Q: What surface does this 90-residue minibinder cover on its target, a flavodoxin family protein from Muribaculaceae?

The target sequence is: MITIIYTHPDPSSFNHAILSAITDMLTGRGDDYQVIDLYADGFSPIMTRDTLADDRSGHTDDPLVKRYIKMLQRTDRAIYIFPIWWGMMPAMLKGFIDRTFIKGFVYDTTDNGDIMPLLSVERTLIVTTSEGLSVDFAPFVSGYFAPMILQPAGFNGCRWINCDETDTGSPDMRRDFIGRVLQQI

The starting binder is: MPREKYTSDMLRNSVRESLASLEDQFEDFQDNGLNYRDVRLLLVQVDAFIDWLEYQMQYADSEMYDHLKSIKEELEALREAVEEALERLS

Predicted starting complex, target first:
């Protein structure tokens, strides 16, 4: 199953245009896919005392979190779509990680305390947009997000593509970026 | 999830996976036609990963240091090939 984890509040945004282009191509190819739309689902990114206690016991009562975990467990290809805000992911995506990466469902530990992935995602595409330049964000995406957050859970084959300077870019630059993204799908 | 501590095996596996992904991306670009923006972004990522490896090597024990050094050497070879490709596209 192809799973798209989409993080943006505005359906008129460039991030939404990227999502639509990907889903249109997948539909046109007859590929099965599913979308986790965090903002449209009204997902809460907040880890409370109660949700933390549930996480530590390997449990969740939140039906939305249960649904997301089941979707991730079926995933063999993942596509993350989000804007870079303040050098990293939006709080909503971080909250998705905080609340869905539950021990026993997404990762486990070995007897000596090593992290063991429970997901088997073969390819992971990280699609981002930024007002700044990719050189400023590579330390976050390539140095930490992929190798230290995603890969330990079993999001393998991580690749990153970013659209720089989205605040001053032309419509042609945006179309070219979408074309490059689709070549990676 | 509150993150449990990172282990040496996890770090070794993660750096190997990251190198393989960058190598696979470059091979795919060569097979499907080089694009300036794709090759430039790949070089940026290779450079960021080299810098990160050098940082990690400062705090590594001798076994981890040798592993990271080996990965860094392969990554430097990739960097040379990527940089050459970028120059041809410039």
């Amino acid at each position: 199953m192809i799973t798209i984890i989409y993080t943006h509040p505005d359906p008129s945004s460039f991030n939404h245009a990227i999502l639509s282009a990907i889903t249109d191509m997948l539909t046109g190819r007859g590929d099965d896919y599913q979308v986790i739309d965090l903002y449209a689902d009204g997902f809460s990114p907040i880890m409370t005392r109660d949700t933390l206690a549930d996480d530590r016991s390997g449990h969740t009562d939140d039906p939305l979190v249960k649904r997301y975990i089941k979707m991730l467990q079926r995933t063999d290809r993942a596509i993350y779509i989000f804007p870079i805000w303040w050098g990293m992911m939006p709080a909503m995506l971080k909250g998705f990680i905080d609340r869905t990466f539950i021990k026993g469902f997404v990762y486990d530990t070995t007897d000596n305390g090593d992290i063991m992935p429970l997901l088997s995602v073969e390819r992971t595409l990280i699609v981002t947009t930024s007002e700044g330049l990719s050189v400023d964000f590579a330390p976050f995406v390539s140095g930490y997000f992929a190798p230290m957050i995603l890969q330990p859970a079993g999001f393998n084959g991580c690749r990153w593509i970013n659209c720089d300077e989205t605040d001053t870019g032309s419509p042609d630059m945006r179309r070219d970026f979408i074309g490059r993204v689709l070549q990676q799908i | 999830m509150p993150r449990e501590k990172y282990t040496s095996d996890m770090l070794r596996n993660s750096v190997r996976e990251s190198l393989a992904s960058l190598e696979d991306q470059f091979e795919d670009f060569q097979d499907n036609g080089l694009n300036y923006r794709d090759v430039r972004l790949l070089l940026v990522q290779v450079d960021a990963f080299i810098d990160w490896l050098e940082y990690q090597m400062q705090y590594a024990d001798s076994e981890m240091y040798d592993h990271l050094k080996s990965i860094k050497e392969e990554l430097e070879a990739l960097r040379e090939a990527v940089e050459e490709a970028l120059e041809r596209l410039s």

A: The binder's opening loop and first helix lie along target residues Asp114, Ile115, Pro147, Met148, Gln151 and Pro152, reaching the strand around Arg159. Its second helix covers the target's Trp160, Ile161, Arg180 and the stretch from Val135 to Ser142. All structures here, and all verdicts on binding, are computed rather than measured. Each design is compared with the reference, the best so far, which is initially the starting binder.

Q: What comes of changing serine 14 to isoleucine? In the binder's first helix, Ser14 hydrogen-bonds to the target's Gln151 and Pro147 backbone.

A: Predicted affinity is about the same, so the reference stays. The model cannot place this design reliably, leaving it unclear how the loss of the hydroxyl is tolerated.

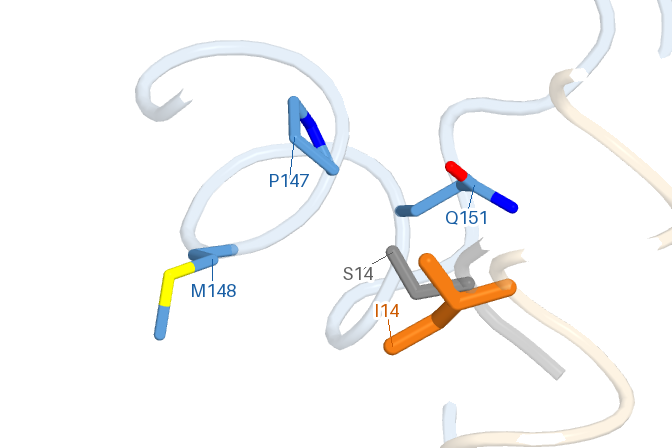
Serine 14 to isoleucine near Pro147, Met148 and Gln151, with the old side chain gray, the new one orange and target residues blue. These views use one predicted model apiece and draw its polar contacts as dashes; the discussion ignores those that don't recur across predictions.

Q: How about methionine 1 to tyrosine with asparagine 35 to tryptophan? Both are binder loop residues: Met1 rests on target Phe101, and Asn35 grazes target Arg180.

A: The calculation disfavors the pair. No dependable binding arrangement emerges, and neither aromatic ring can be singled out as the cause.

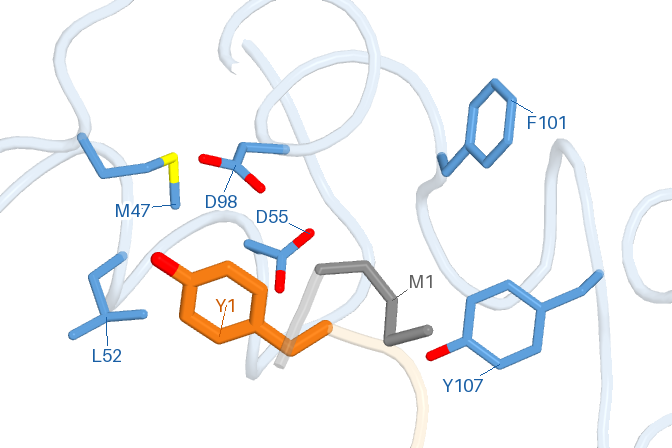
Methionine 1 to tyrosine, with target residues including Asp55, Phe101 and Tyr107.

Q: And lysine 5 to glutamate with leucine 41 to isoleucine? The binder's Lys5 brushes target Ile115, while Leu41, in the second helix, sits against target Trp160 and Ile161.

A: Predicted affinity is lower, and the binder's placement is uncertain. Isoleucine branches nearer the backbone and may fit that hydrophobic patch less well, but the charge reversal could equally be responsible.

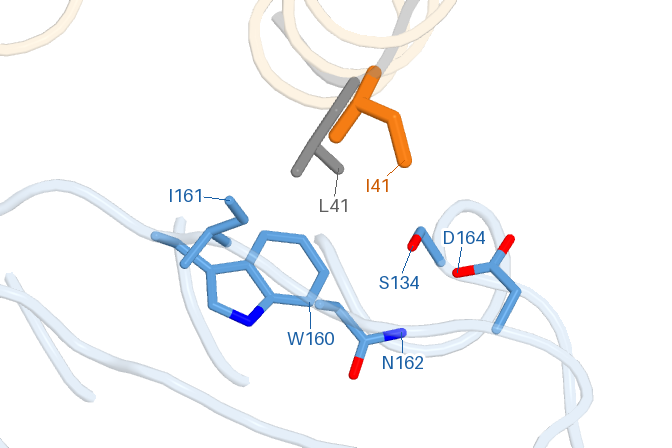
Leucine 41 to isoleucine, laid onto the earlier design's pose, near target Trp160 and Ile161.

Q: The binder's Trp52, in the second helix, only skims target Gly143 and Met148. What about tryptophan 52 to serine?

A: The calculation shows no real preference, and the reference stands. The new contacts cannot be trusted, but the outcome suggests that the large ring contributes little.

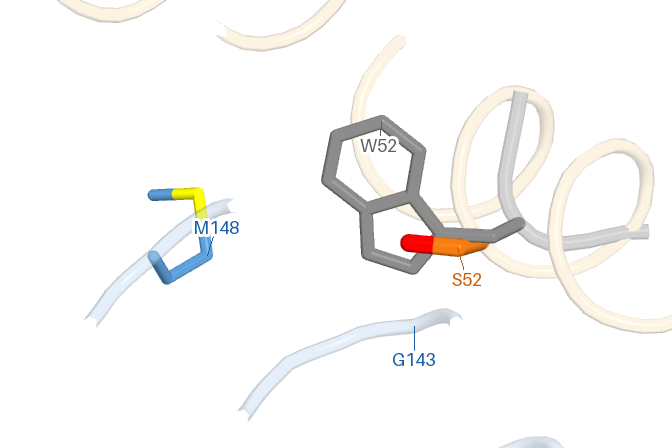
Tryptophan 52 to serine, beside target Gly143 and Met148.

Q: What does glutamate 4 to leucine do? From the binder's opening loop, Glu4 makes slight contact with target Ile115.

A: Predicted affinity hardly moves, and the change is not kept. Leu4 does settle against the target's Ile115, a natural hydrophobic pairing, but apparently adds too little to matter.

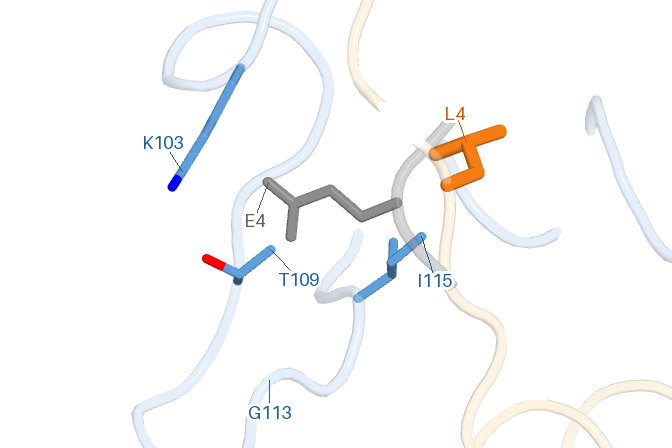
Glutamate 4 to leucine, near target Lys103, Thr109 and Ile115.

Q: Take arginine 37 to tyrosine with tryptophan 52 to methionine. In the binder's second helix, Arg37 lies against the like-charged target Arg180; Trp52 has its light contacts with target Gly143 and Met148.

A: This design is favored by the calculation and becomes the reference. Tyr37 keeps the contact with target Arg180, Met52 fits against target Gly143, and binder Asp9 now touches target Asp114. Removing the repulsion between arginines plausibly helps, as may methionine's flexibility, but their shares cannot be separated.

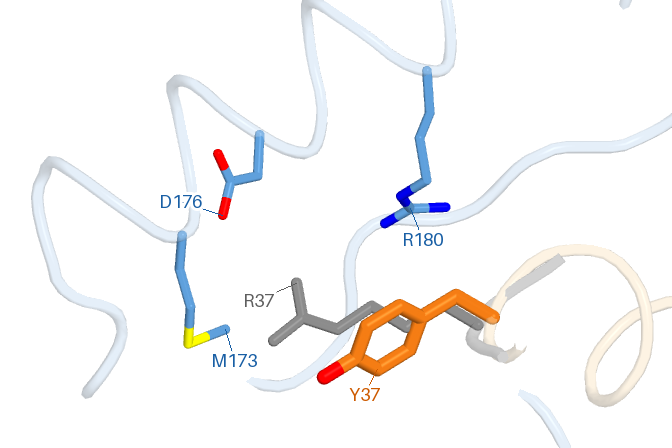
Arginine 37 to tyrosine, near target Met173, Asp176 and Arg180.

Q: What about methionine 1 to tyrosine with leucine 41 to tryptophan? The binder's Met1 now leans on target Arg56, and Leu41 still meets target Trp160 and Ile161.

A: Predicted affinity is far lower, with no trustworthy placement. Tryptophan may crowd a site shaped for leucine. However, Tyr1 also appears in an earlier disfavored pair, so it remains a suspect.

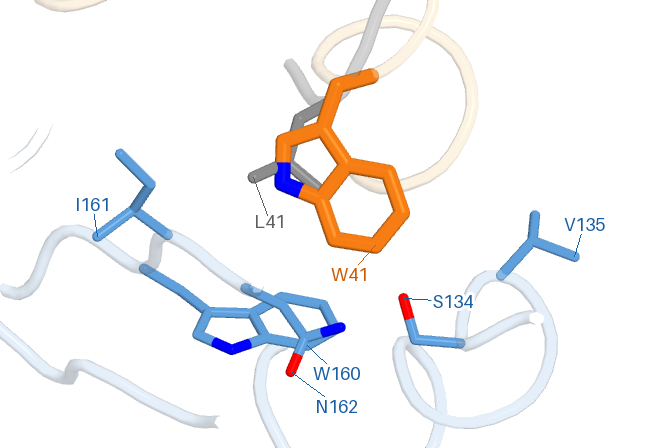
Leucine 41 to tryptophan, near target Val135, Trp160 and Ile161.

Q: In the first helix, binder Glu17 touches target Gln151 and Asn156 and hydrogen-bonds to the target's Gly157 backbone. How does glutamate 17 to proline fare?

A: It is disfavored by the calculation. Pro17 scarcely reaches target Gln151. The binder's Ser14 loses hydrogen bonds to target Pro147 and Gln151, and its Asp38 loses a salt bridge to target Arg180. Proline probably distorts the helix, besides giving up glutamate's contacts.

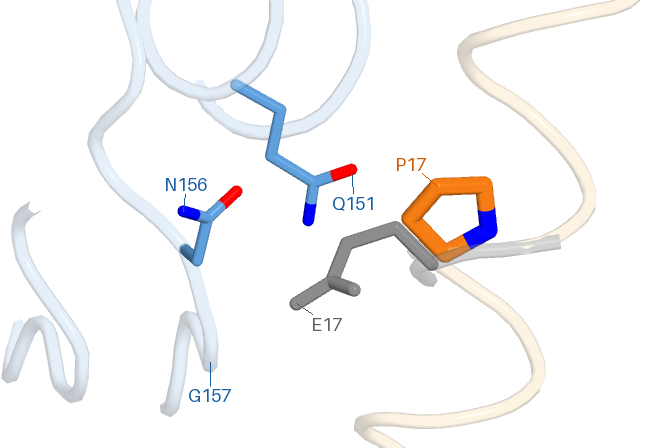
Glutamate 17 to proline, near target Gln151, Asn156 and Gly157.

Q: And proline 2 to glutamate with glutamate 17 to arginine? Binder Pro2 has no steady partner, while Glu17 has the contacts just described.

A: The pair has lower predicted affinity. Glu2 grazes target Tyr107, Arg17 only brushes target Gln151 and Asn156, and the bridge from binder Asp38 to target Arg180 is lost. Both replacements of Glu17 weaken its contacts, suggesting that glutamate fits better, though Glu2 may contribute here.

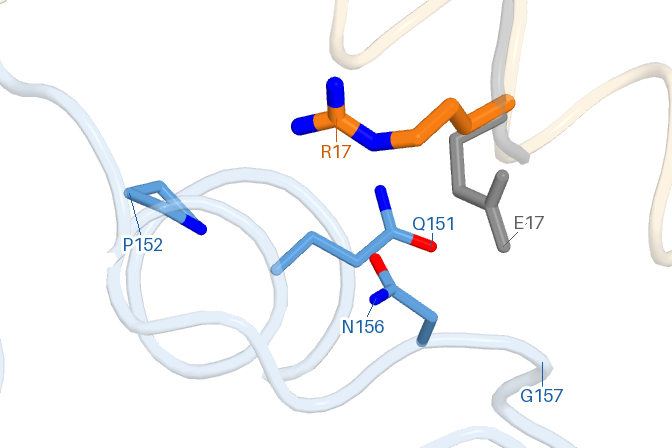
Glutamate 17 to arginine, near target Gln151, Asn156 and Gly157.

Q: What happens with lysine 5 to proline? This binder loop residue lightly touches target Ile115.

A: Predicted affinity is higher, making this the reference. Pro5 skims target Ile115 and Met148. Binder Met52 gains contact with target Met148, while binder Tyr6 loses its hydrogen bond to that residue's backbone. The contacts give no clear explanation; proline may stiffen the loop in a useful shape.

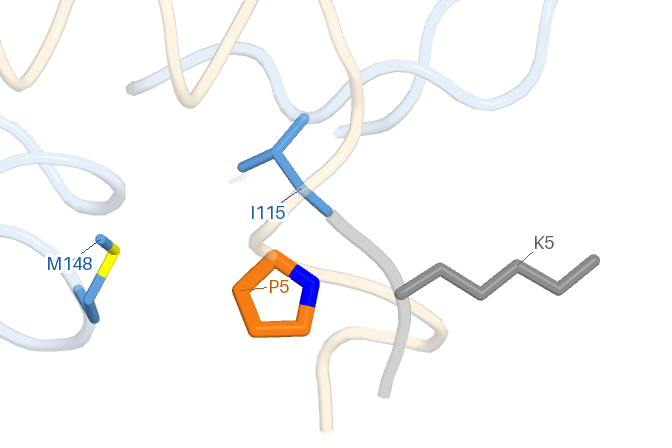
Lysine 5 to proline, with the old binder laid onto the new pose, near target Ile115 and Met148.

Q: In the same loop, binder Thr7 rests against target Asp114 and hydrogen-bonds to it. What about threonine 7 to glycine?

A: The calculation favors it, and it joins the reference. Gly7 makes only faint contact with target Asp114, so direct contacts do not account for the gain. Glycine may let the backbone turn more comfortably into the first helix.

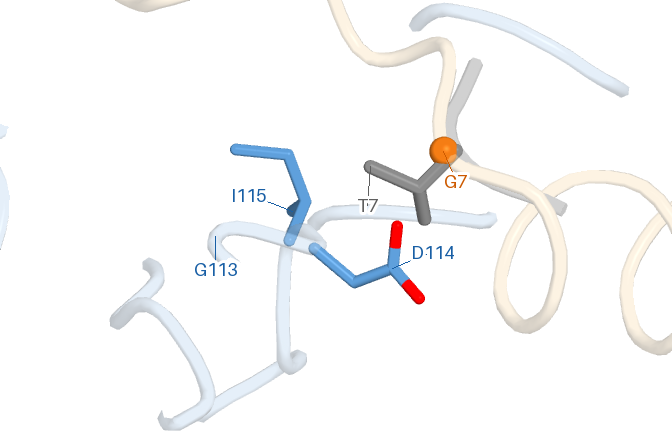
Threonine 7 to glycine, near target Gly113, Asp114 and Ile115.

Q: Binder Ser18, in the first helix, hydrogen-bonds to target Gln151. How does serine 18 to asparagine compare?

A: It is strongly disfavored by the calculation. Asn18 presses on target Pro147 instead of making that bond. The backbone of binder Ser14 loses its bond to target Gln151, and binder Phe49 loses contact with target Pro147. The larger side chain probably pries apart a closely fitted region.

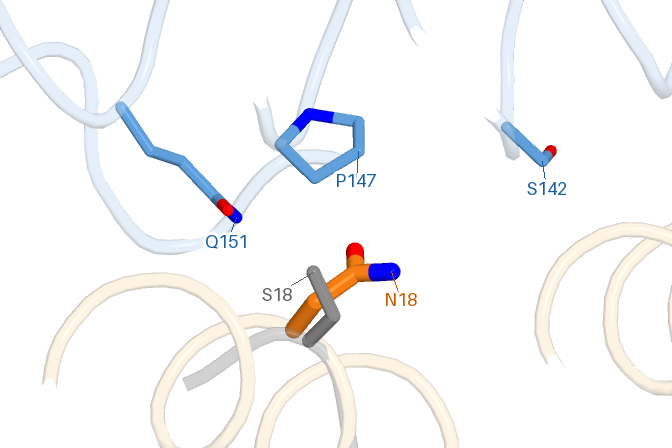
Serine 18 to asparagine, near target Ser142, Pro147 and Gln151.

Q: One turn along, binder Ser21 hydrogen-bonds to the backbone of target Cys158. What about serine 21 to asparagine?

A: Here predicted affinity is higher, and the design becomes the reference. Asn21 lies against target Gly157, without the old hydrogen bond. Glycine's lack of a side chain may leave room that asparagine fills better than serine.

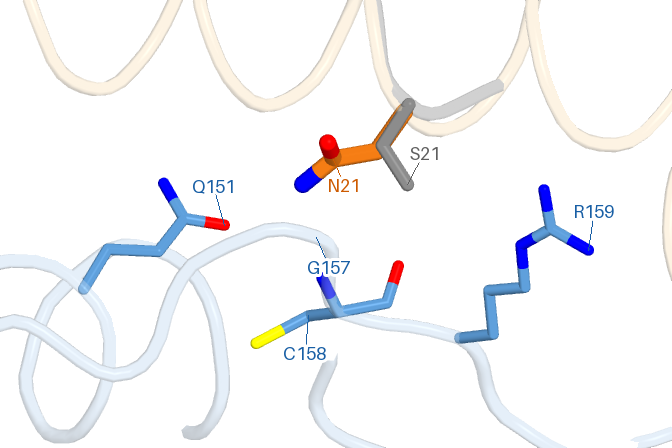
Serine 21 to asparagine, near target Gly157, Cys158 and Arg159.

Q: What does valine 44 to alanine do? In the second helix, binder Val44 sits against target Val135.

A: Predicted affinity is essentially unchanged, so valine stays. Ala44 still reaches target Val135, suggesting that a methyl group is enough.

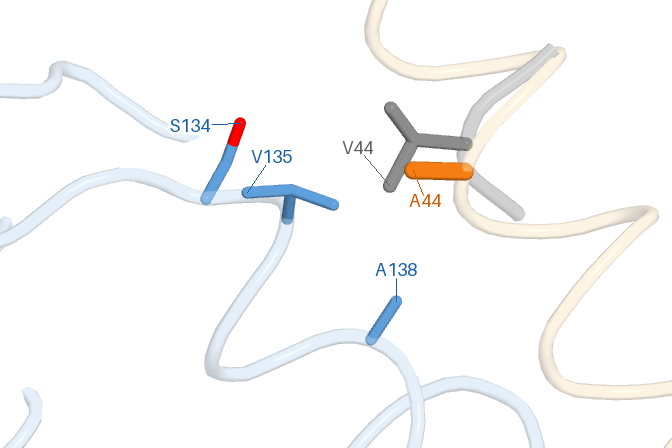
Valine 44 to alanine, near target Ser134, Val135 and Ala138.

Q: Consider methionine 10 to valine with glutamate 84 to alanine. Binder Met10, in the first helix, contacts target Ile115 and Pro152; Glu84, in the third, has no lasting target contact.

A: The calculation rates this level with the reference, which stays. Val10 keeps both partners, Ala84 has none, and binder Asp9 gains contact with target Asp114. The smaller hydrophobic residue seems adequate.

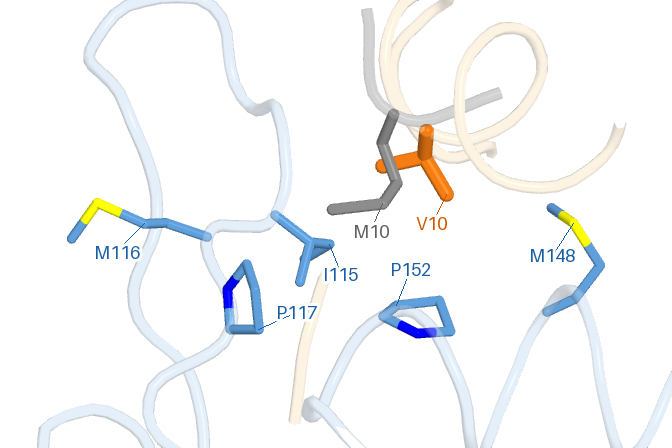
Methionine 10 to valine, near target Ile115, Met148 and Pro152.

Q: And methionine 10 to valine with glutamine 56 to phenylalanine? Met10 has those same partners, and binder Gln56, in the second helix, grazes target Met148.

A: This combination has lower predicted affinity. Val10 holds its contacts, Phe56 rests on target Met148, and binder Asp9 again touches target Asp114. But the binder's loop loses Pro2's contact with target Tyr107, Tyr6's hydrogen bond to target Met148 and Gly7's backbone bond to target Asp114. The new ring may displace that loop.

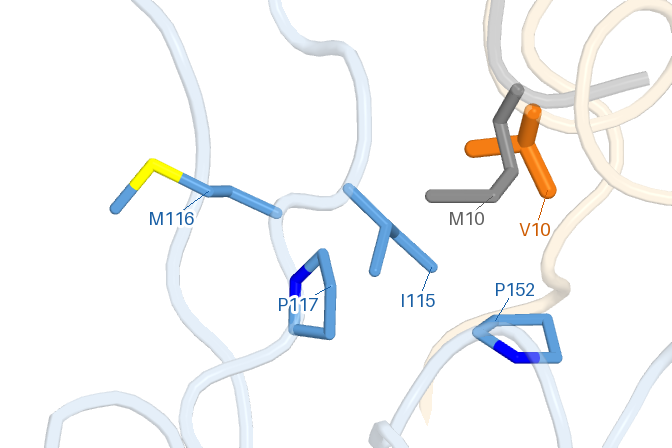
Methionine 10 to valine, near target Ile115, Pro117 and Pro152.

Q: What about methionine 10 to valine alone, at that site against target Ile115 and Pro152?

A: Predicted affinity is about equal, and methionine stays. Val10 keeps both contacts and adds target Asp114, while binder Tyr6 and Ser8 lose hydrogen bonds to target Met148 and Asp114, respectively. Valine's neutrality points to Phe56 as the likely liability in the previous design.

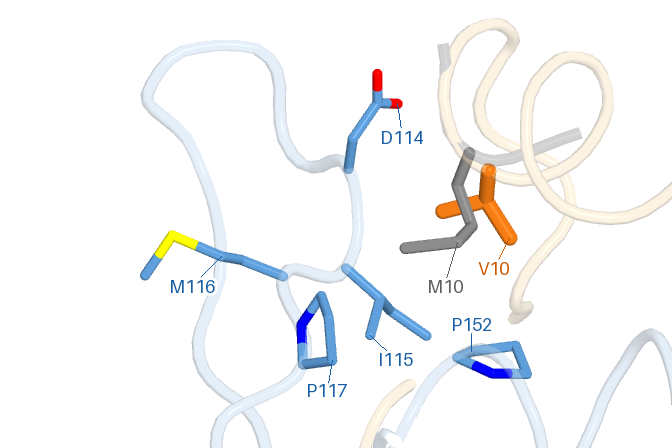
Methionine 10 to valine, near target Asp114, Ile115 and Pro152.

Q: Which design is best overall?

A: It combines lysine 5 to proline, threonine 7 to glycine, serine 21 to asparagine, arginine 37 to tyrosine and tryptophan 52 to methionine. Its predicted affinity is far higher than the starting binder's, and its interface is modelled with confidence.

Its sequence is: MPREPYGSDMLRNSVRESLANLEDQFEDFQDNGLNYYDVRLLLVQVDAFIDMLEYQMQYADSEMYDHLKSIKEELEALREAVEEALERLS

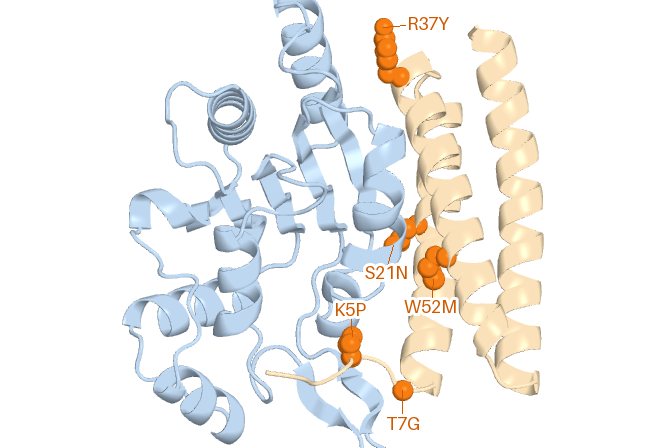
The final complex, with the target pale blue, the binder pale orange and side chains that differ from the start as orange spheres.

Q: What does this target want from a binder?

A: The predictions favor an opening loop with Pro5 and Gly7, in which Tyr6 meets the target's Pro147, Met148 and Pro152 and the backbone hydrogen-bonds to target Asp114. In the binder's first helix, they favor methionine or valine at 10, a small Ser18 bonding to target Gln151, glutamate at 17 and asparagine at 21. Binder Ser14 also bonds to target Gln151, though it appears replaceable.

In the binder's second helix, the favored pattern is Leu41 against target Trp160 and Ile161, valine or alanine at 44, Gln45 bonding to target Ser142, and the pair Tyr37 and Met52. The binder's Asp28, Asp38 and Arg40 form modelled salt bridges with the target's Arg159, Arg180 and Asp164, respectively, although none is tested by a change.

The predictions argue against proline at binder position 17, asparagine at 18 and probably phenylalanine at 56. Tyrosine at 1, arginine at 17 and replacements of Leu41 are disfavored too, but only as parts of pairs, and a positive charge facing target Arg180 is probably best avoided.